Scientist: How does the starting design, an antibody Fv, sit on this ketosteroid isomerase family protein from Alkalicoccobacillus gibsonii?

Target: MSNSELGITFIYPNNCGNSPKTVKLKELYQSLIAGNLDLLIESVDDEVLWTLIGDSQIKGKQNLIDKVESYSLEQIDSLVIKSIITHGKLGSVSGKFTLKEDTRDVHFSTTFLFSSVSSKSKIIEIDTYIIRGSV

Starting design: VH: QVQLQQPGTELVNPGASLKMSCKTSGYTSNYRYIHWVKQTPGQGLEWIGAITLYNGKTSYSQKFKGKATLTTDTSSSTAYMQLSSLTSEDSAVYYCARSYGGPRMYWGQGTSVTVSS VL: QIVLTQSPSSLAVSVGEKVTLSCKSSQSKEDWLFGFPYLAWYQQKSGRSPKLLLHWATTRESGVPDRFTGSGSGTDFTLTISSVKAEDLAVYYCQQADYQSATFGGGTKLEIK

Predicted structure:
Amino acid sequence: MSNSELGITFIYPNNCGNSPKTVKLKELYQSLIAGNLDLLIESVDDEVLWTLIGDSQIKGKQNLIDKVESYSLEQIDSLVIKSIITHGKLGSVSGKFTLKEDTRDVHFSTTFLFSSVSSKSKIIEIDTYIIRGSV
Amino acid sequence: QVQLQQPGTELVNPGASLKMSCKTSGYTSNYRYIHWVKQTPGQGLEWIGAITLYNGKTSYSQKFKGKATLTTDTSSSTAYMQLSSLTSEDSAVYYCARSYGGPRMYWGQGTSVTVSS
Amino acid sequence: QIVLTQSPSSLAVSVGEKVTLSCKSSQSKEDWLFGFPYLAWYQQKSGRSPKLLLHWATTRESGVPDRFTGSGSGTDFTLTISSVKAEDLAVYYCQQADYQSATFGGGTKLEIK
């Protein structure tokens, strides 16, 4: 699948399942590495709370979008999804970014809280954990 | 390539206000900031402030609070800067610039403002 | 309040010479996710708007010749022109920014002998 005009490789496992929230989270990450913010803008609540654990807390949709836009996609070689797990209002995505000019991978785990179990619900909370380095 | 359209020159009287435009090409920039920068002849670049088209969120340099006011018109994809109480010290080229991810800015051609003495 | 100090303020060199321009920041700024510095370099020729050369301190903008290289981290950054050409006559600015604010250095004027 070639959603990225930036040449970022997307690697996704074949065993994550097909629940609506799982598909939504997969598509969200695909759109983000393509530099397309439309799905993110549609998916998050106006009062979303994004916690970068150990660093900062971002409140509100514009501030979240500002922060997402503050990272350079040009430095990324690949996004490797390890797992997506969803249950009820909760979702979890783990994986890593590999970088073009840095041998240290960026490993992440992100949890998402949706406003309801409905497929039309909005993301209201996001917690992101980041660890840099080889495993 | 020209992504931002600014008027070329403005001649204004001291004490007046001036509202200048920065028209963006393309619709997809509503969540990106339009920055405004002053350059006095022979001098460096001074950041004035920034605004988004999405909800009019602004940020200002402390030096320009009370001097500059940033607004938008989303229907025409245009950002505006109004300078108040003009003096000869406000004579400069004023650029708008569109930010992309992090530190990157892509600049308009600038508006040359001359405040007559 | 971030202050960027550029040095030298001006210099004149011959075509083919190597030039190193300094930018020092009063405070480091880096993205949280990847750790890349919020630093860019611009070239401004007389009568023209600034043109982006480098962003994230070291990444060349598309179409910028490879004789322009950026280096540095934290608060100390450099722009190097490995072999100056006549067309490089310009003022060079560094910028530190995040998504909603910016600070510029005072500039370095490069003249060609």

Colleague: Numbering runs sequentially along each chain; HC and LC mark the binder's heavy and light chains, and unmarked residues are the target's. HC loops lie along the helix bearing Q62, D66 and E69, while LC W32, L33 and F34 cover a hydrophobic patch including Y71, F97 and I130. All structures and binding effects here are computed, with none tested experimentally.

Scientist: What is your verdict on HC Y31→W with LC D31→A?

Colleague: Strongly unfavourable; predicted binding falls. HC Y31 lay against I41, Q62 and I65, and LC D31 against Y71. The mutant finds no reliable pose, so the cause is unclear.

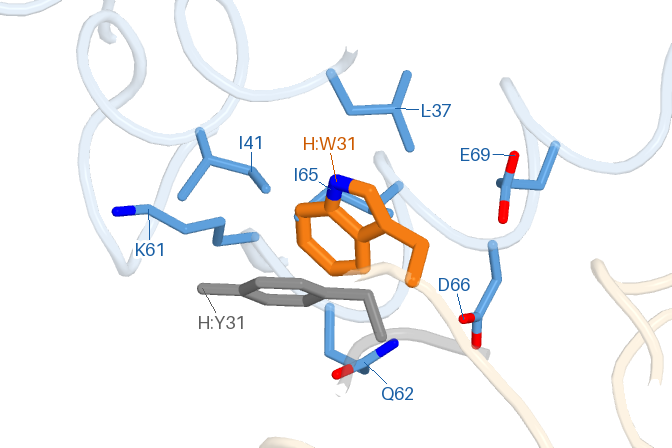
HC Y31→W overlaid on the earlier pose near I41, Q62 and I65, with the old side chain gray, the new orange and target residues blue. Each close-up shows one of several predicted models, with close polar atoms joined by dashes; the text counts only contacts that most of the models share.

Scientist: What do HC Y31→R, HC G102→R and LC Y99→H do?

Colleague: They severely impair predicted binding, and again no pose is convincing. Arginine may suit the hydrophobic I41 and I65 poorly, but the other mutations also disturb contact sites, at E69 and at D66 and S70.

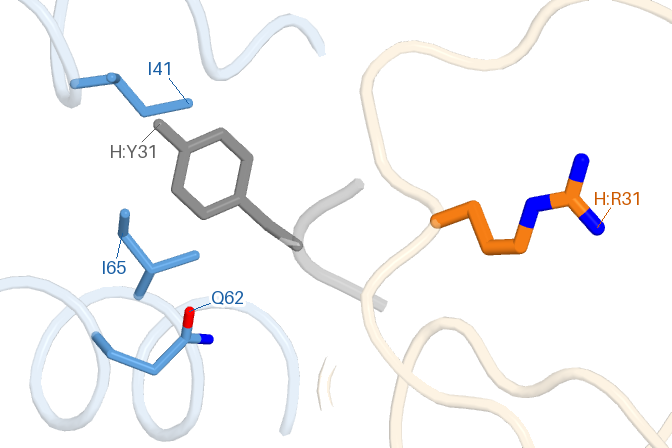
HC Y31→R overlaid on the earlier pose near I41, Q62 and I65.

Scientist: How do HC Y33→W and LC Y99→V alter the interaction?

Colleague: The modelled interaction is enhanced, making this the best design so far. Tryptophan retains the hydrogen bond and packing with D66; valine keeps D66 but releases S70. A larger ring and a smaller neighbour may fit better around D66, though their contributions are inseparable.

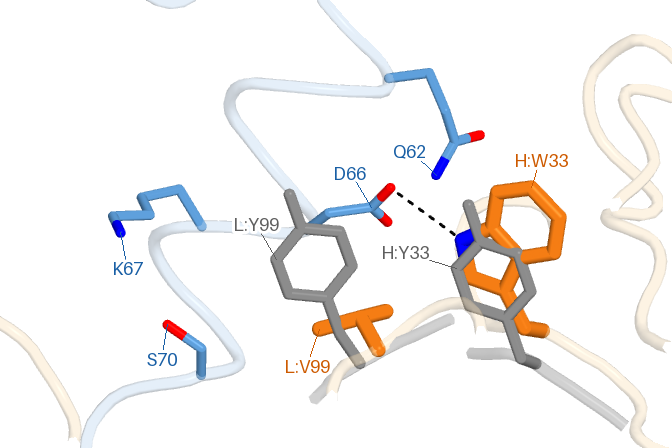
HC Y33→W and LC Y99→V beside D66 and S70.

Scientist: Briefly, HC Y31→D, R32→L and T52→Y?

Colleague: They badly impair predicted binding, leaving no dependable pose. Gone are the ring against I41 and I65, the positive charge paired with E69, and the threonine that hydrogen-bonded to Q62.

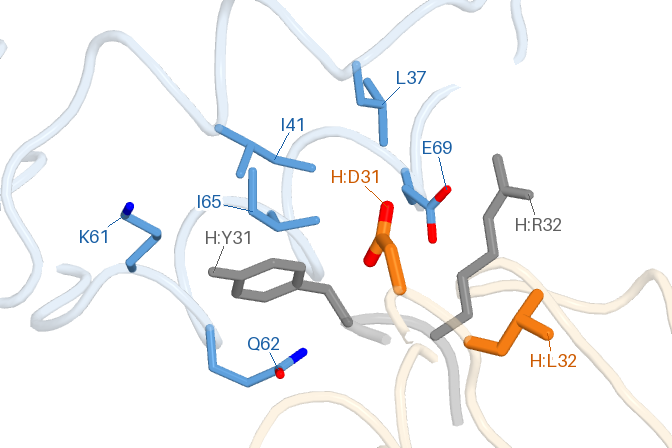
HC Y31→D and R32→L overlaid on the earlier pose near I41, I65 and E69.

Scientist: Do HC Y31→S and G102→M make it bind better?

Colleague: No, it is predicted to bind worse. Serine hydrogen-bonds to E69 but abandons the tyrosine's packing. Methionine reaches S70, while glycine's backbone hydrogen bond to E69 disappears. The new contacts apparently fail to compensate.

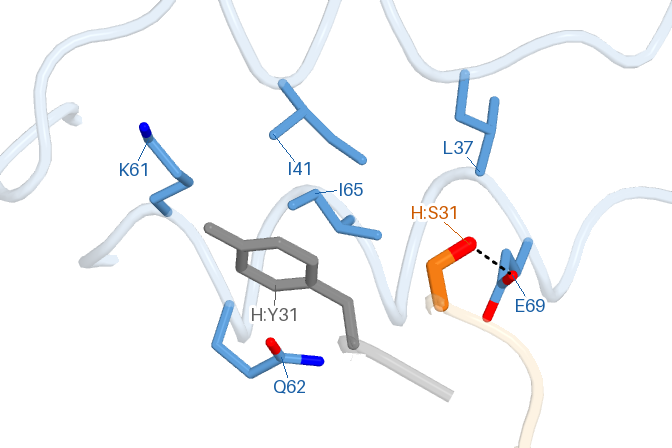
HC Y31→S near I41, I65 and E69.

Scientist: Which way does binding move with HC R32→Q and T52→I?

Colleague: Sharply downward in the prediction, with no trustworthy pose. Glutamine cannot form arginine's salt bridge to E69, and isoleucine lacks threonine's hydroxyl for Q62. Either could matter.

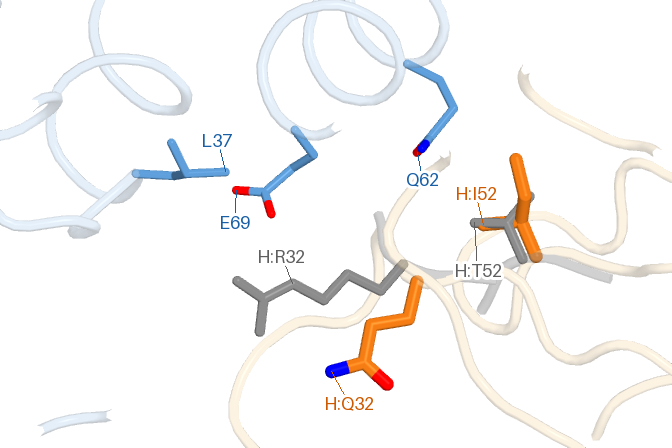
HC R32→Q and T52→I near E69 and Q62.

Scientist: Your verdict on HC W33→Y with LC D31→L?

Colleague: Very unfavourable; predicted binding drops and the pose becomes uncertain. Tyrosine bonded to D66 in the starting design, so I suspect the loss of the acid beside Y71, though the mutant doesn't isolate it.

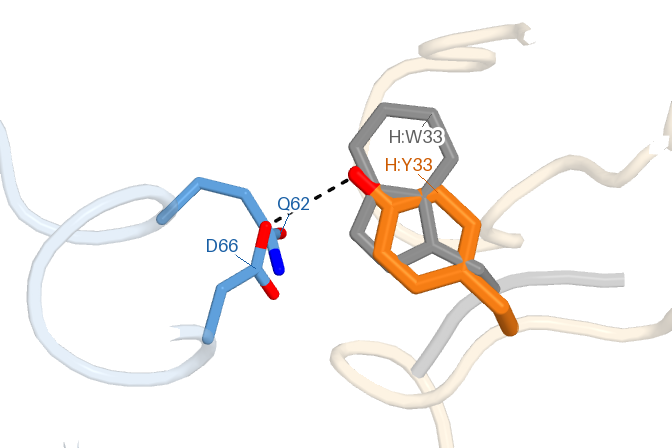
HC W33→Y near Q62 and D66.

Scientist: Explain what HC R32→S and Y54→I do.

Colleague: They impair modelled binding. Serine only grazes E69, forfeiting the salt bridge. Isoleucine loses tyrosine's hydrogen bond to D46 and merely brushes Q62. Both remove a polar anchor.

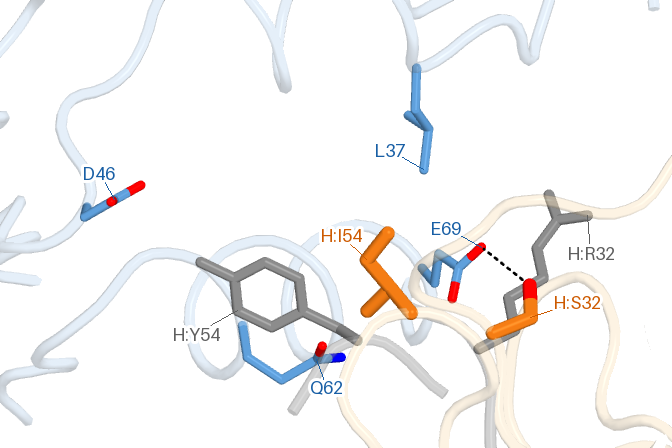
HC R32→S and Y54→I near E69, D46 and Q62.

Scientist: How do HC G101→F and LC Q100→K change the interaction?

Colleague: It is predicted to strengthen, and this becomes the best design so far. Glycine hardly reached E69, whereas phenylalanine nestles against G35, L37, E69 and L73. Lysine loses glutamine's hydrogen bond to D66, so filling that partly hydrophobic space is the likelier explanation.

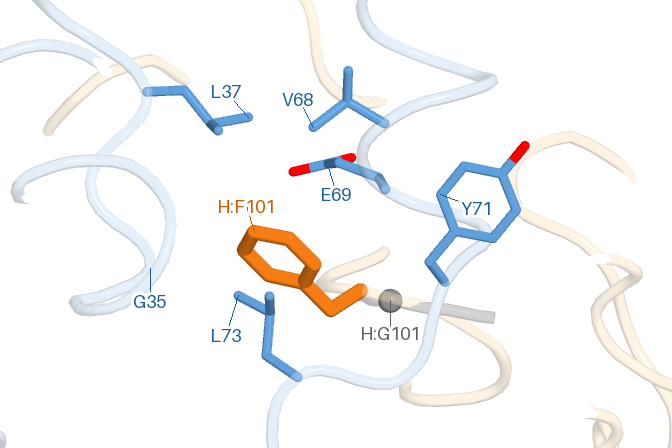
HC G101→F among G35, L37, E69 and L73.

Scientist: HC S99→N with LC D31→E, and binding?

Colleague: Essentially no predicted effect, so neither is kept. Asparagine just brushes E69, where serine had no steady contact. Glutamate rests on Y71 as aspartate did, preserving the charge.

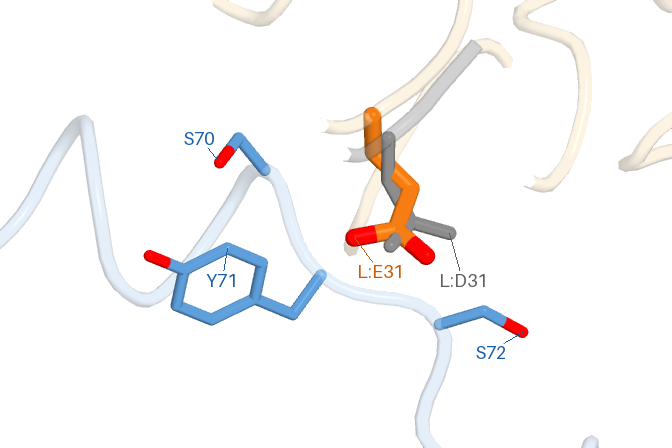
LC D31→E beside Y71.

Scientist: Do HC Y31→E and N55→S help?

Colleague: No, computed binding is far worse. Glutamate keeps I41 but loses K61, Q62 and I65. Serine adds a hydrogen bond to Q62, seemingly a poor exchange for the ring's broad contact.

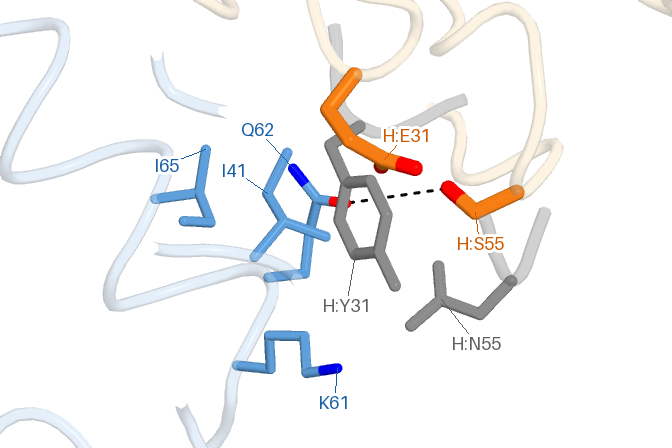
HC Y31→E and N55→S near I41, Q62 and I65.

Scientist: And the direction for HC N55→F with F101→I?

Colleague: Steeply downward, by prediction. The new phenylalanine reaches Q62, but isoleucine loses L37 and L73 and only skims G35 and E69. A branched side chain probably cannot fill the ring's space.

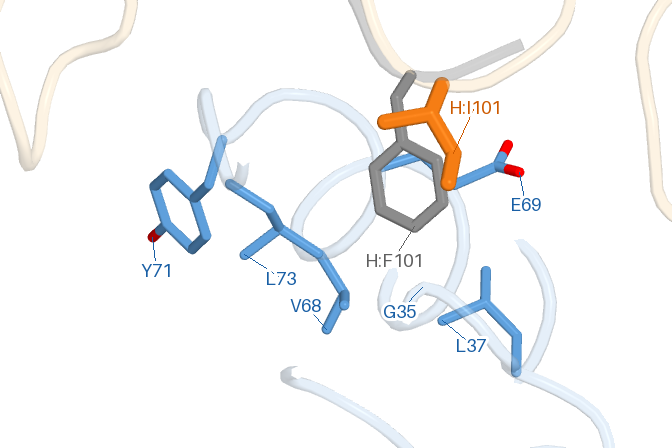
HC F101→I near G35, L37, E69 and L73.

Scientist: What verdict for HC Y54→L and G102→N?

Colleague: Strongly unfavourable; expected binding goes down. Leucine drops the D46 hydrogen bond, and HC F101 slips off L37. Asparagine preserves the backbone bond to E69, so the contacts only partly explain a loss this large.

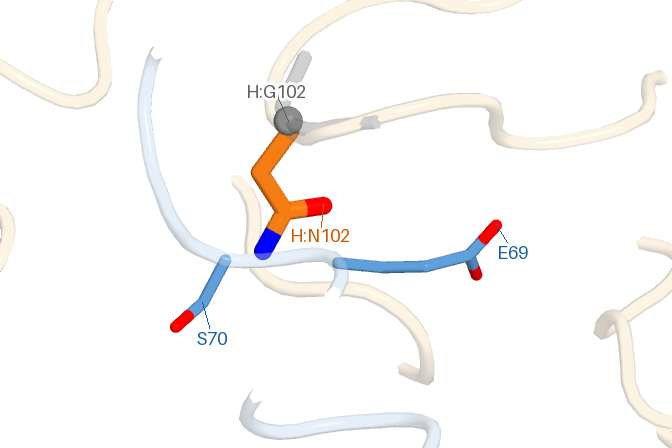
HC G102→N near E69 and S70.

Scientist: What do HC Y31→S, W33→N and F101→Y do?

Colleague: They greatly impair predicted binding. Tyrosine hydrogen-bonds to the G35 backbone but loses L37. Serine and asparagine give up the packing around I65 and D66, plausibly the greater cost.

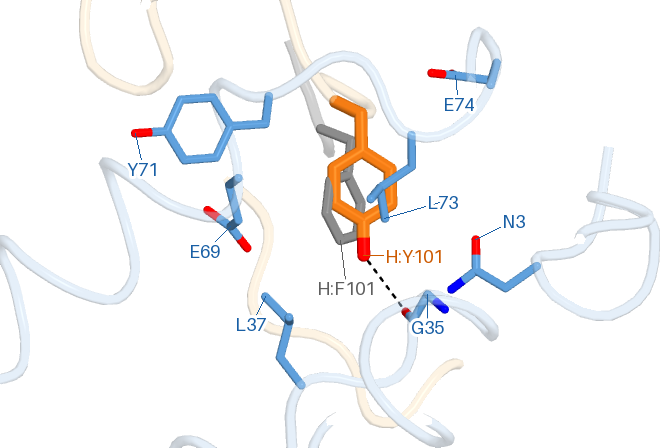
HC F101→Y near G35, L37 and L73.

Scientist: How do HC Y31→H, HC W33→A and LC V99→K alter things?

Colleague: The modelled interaction is much diminished. Histidine holds I41 and Q62 but loses K61 and I65, and alanine lets go of D66. Lysine gains salt bridges to D66 and E69, suggesting that added charge pairing cannot replace these large rings.

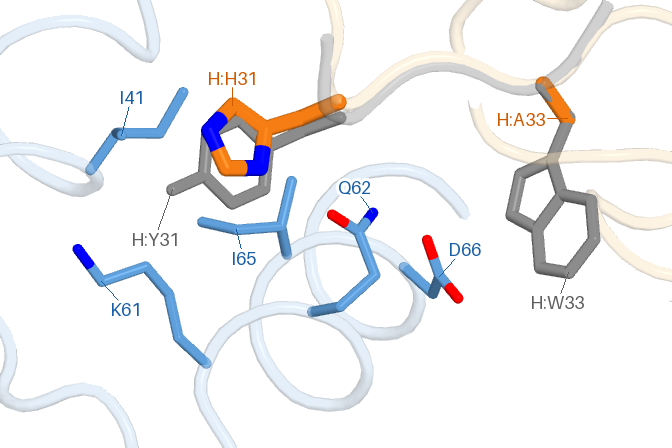
HC Y31→H and W33→A near Q62, I65 and D66.

Scientist: Briefly, HC T28→D, Y54→N and R104→K?

Colleague: They improve predicted binding, giving a new best design so far. Asparagine hydrogen-bonds to Q62, replacing tyrosine's bond to D46, and lysine preserves the E74 salt bridge. Aspartate makes no steady contact, where threonine grazed D38. HC R32 also gains the G35 backbone and takes over L37 from HC F101. No single mutation can be credited.

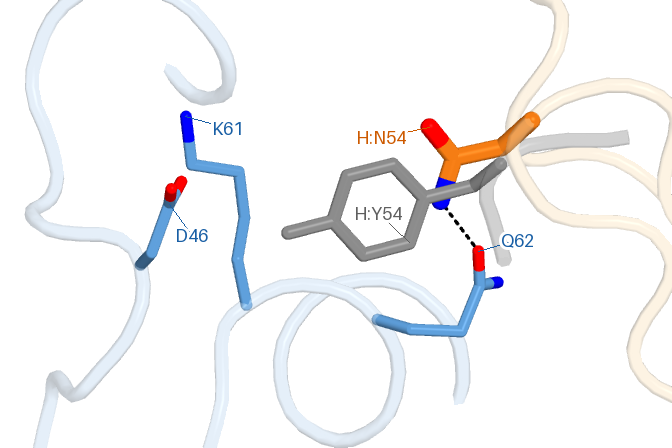
HC Y54→N near D46 and Q62.

Scientist: Do HC Y27→W and S29→R improve binding?

Colleague: No, it is predicted to be far worse. Tryptophan loses tyrosine's hydrogen bond and packing with D38. Arginine forms a salt bridge there, but HC D28 now sits near D38 too, where like charges may repel.

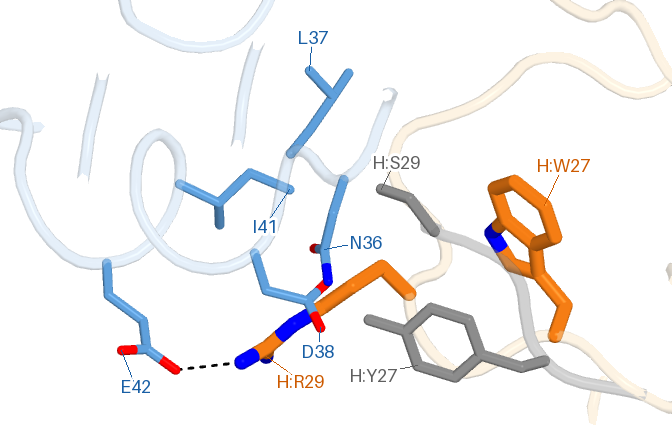
HC Y27→W and S29→R near D38 and I41.

Scientist: Which design is best overall?

Colleague: The one carrying HC T28→D, Y33→W, Y54→N, G101→F and R104→K, with LC Y99→V and Q100→K. It has a confidently modelled interface and is predicted to bind far better than the start.

Final design: VH: QVQLQQPGTELVNPGASLKMSCKTSGYDSNYRWIHWVKQTPGQGLEWIGAITLNNGKTSYSQKFKGKATLTTDTSSSTAYMQLSSLTSEDSAVYYCARSYFGPKMYWGQGTSVTVSS VL: QIVLTQSPSSLAVSVGEKVTLSCKSSQSKEDWLFGFPYLAWYQQKSGRSPKLLLHWATTRESGVPDRFTGSGSGTDFTLTISSVKAEDLAVYYCQQADVKSATFGGGTKLEIK

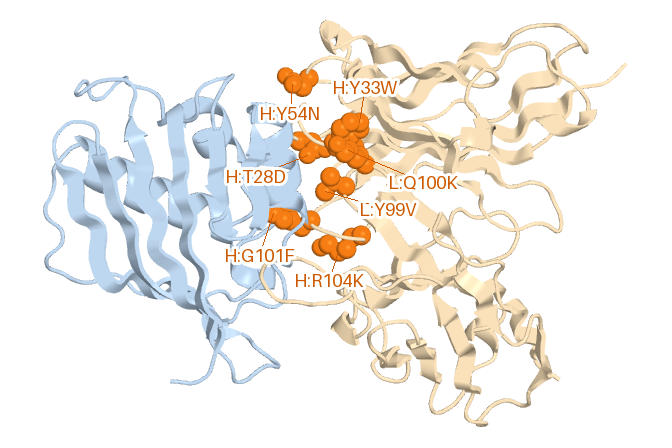
The final complex, with the target pale blue, the binder pale orange and changed side chains as orange spheres.

Scientist: What does this target want from a binder?

Colleague: The predictions favor aromatic packing supported by polar anchors, though the mutations came in groups, so individual roles are inferred. That means HC Y31 against I41 and I65, HC W33 on D66, HC F101 by L73, and HC Y27 at D38. They favor positive charges at HC 32 and 104 for E69 and E74, hydrogen bonding at HC 54, glycine at HC 102, valine at LC 99 and an acid at LC 31. LC W32, L33 and F34 cover the hydrophobic patch, but were never varied.

The predictions argue against replacing HC Y31, removing the charge of HC R32, putting aliphatic side chains at HC 54, or trading well-seated rings for an extra hydrogen bond or salt bridge.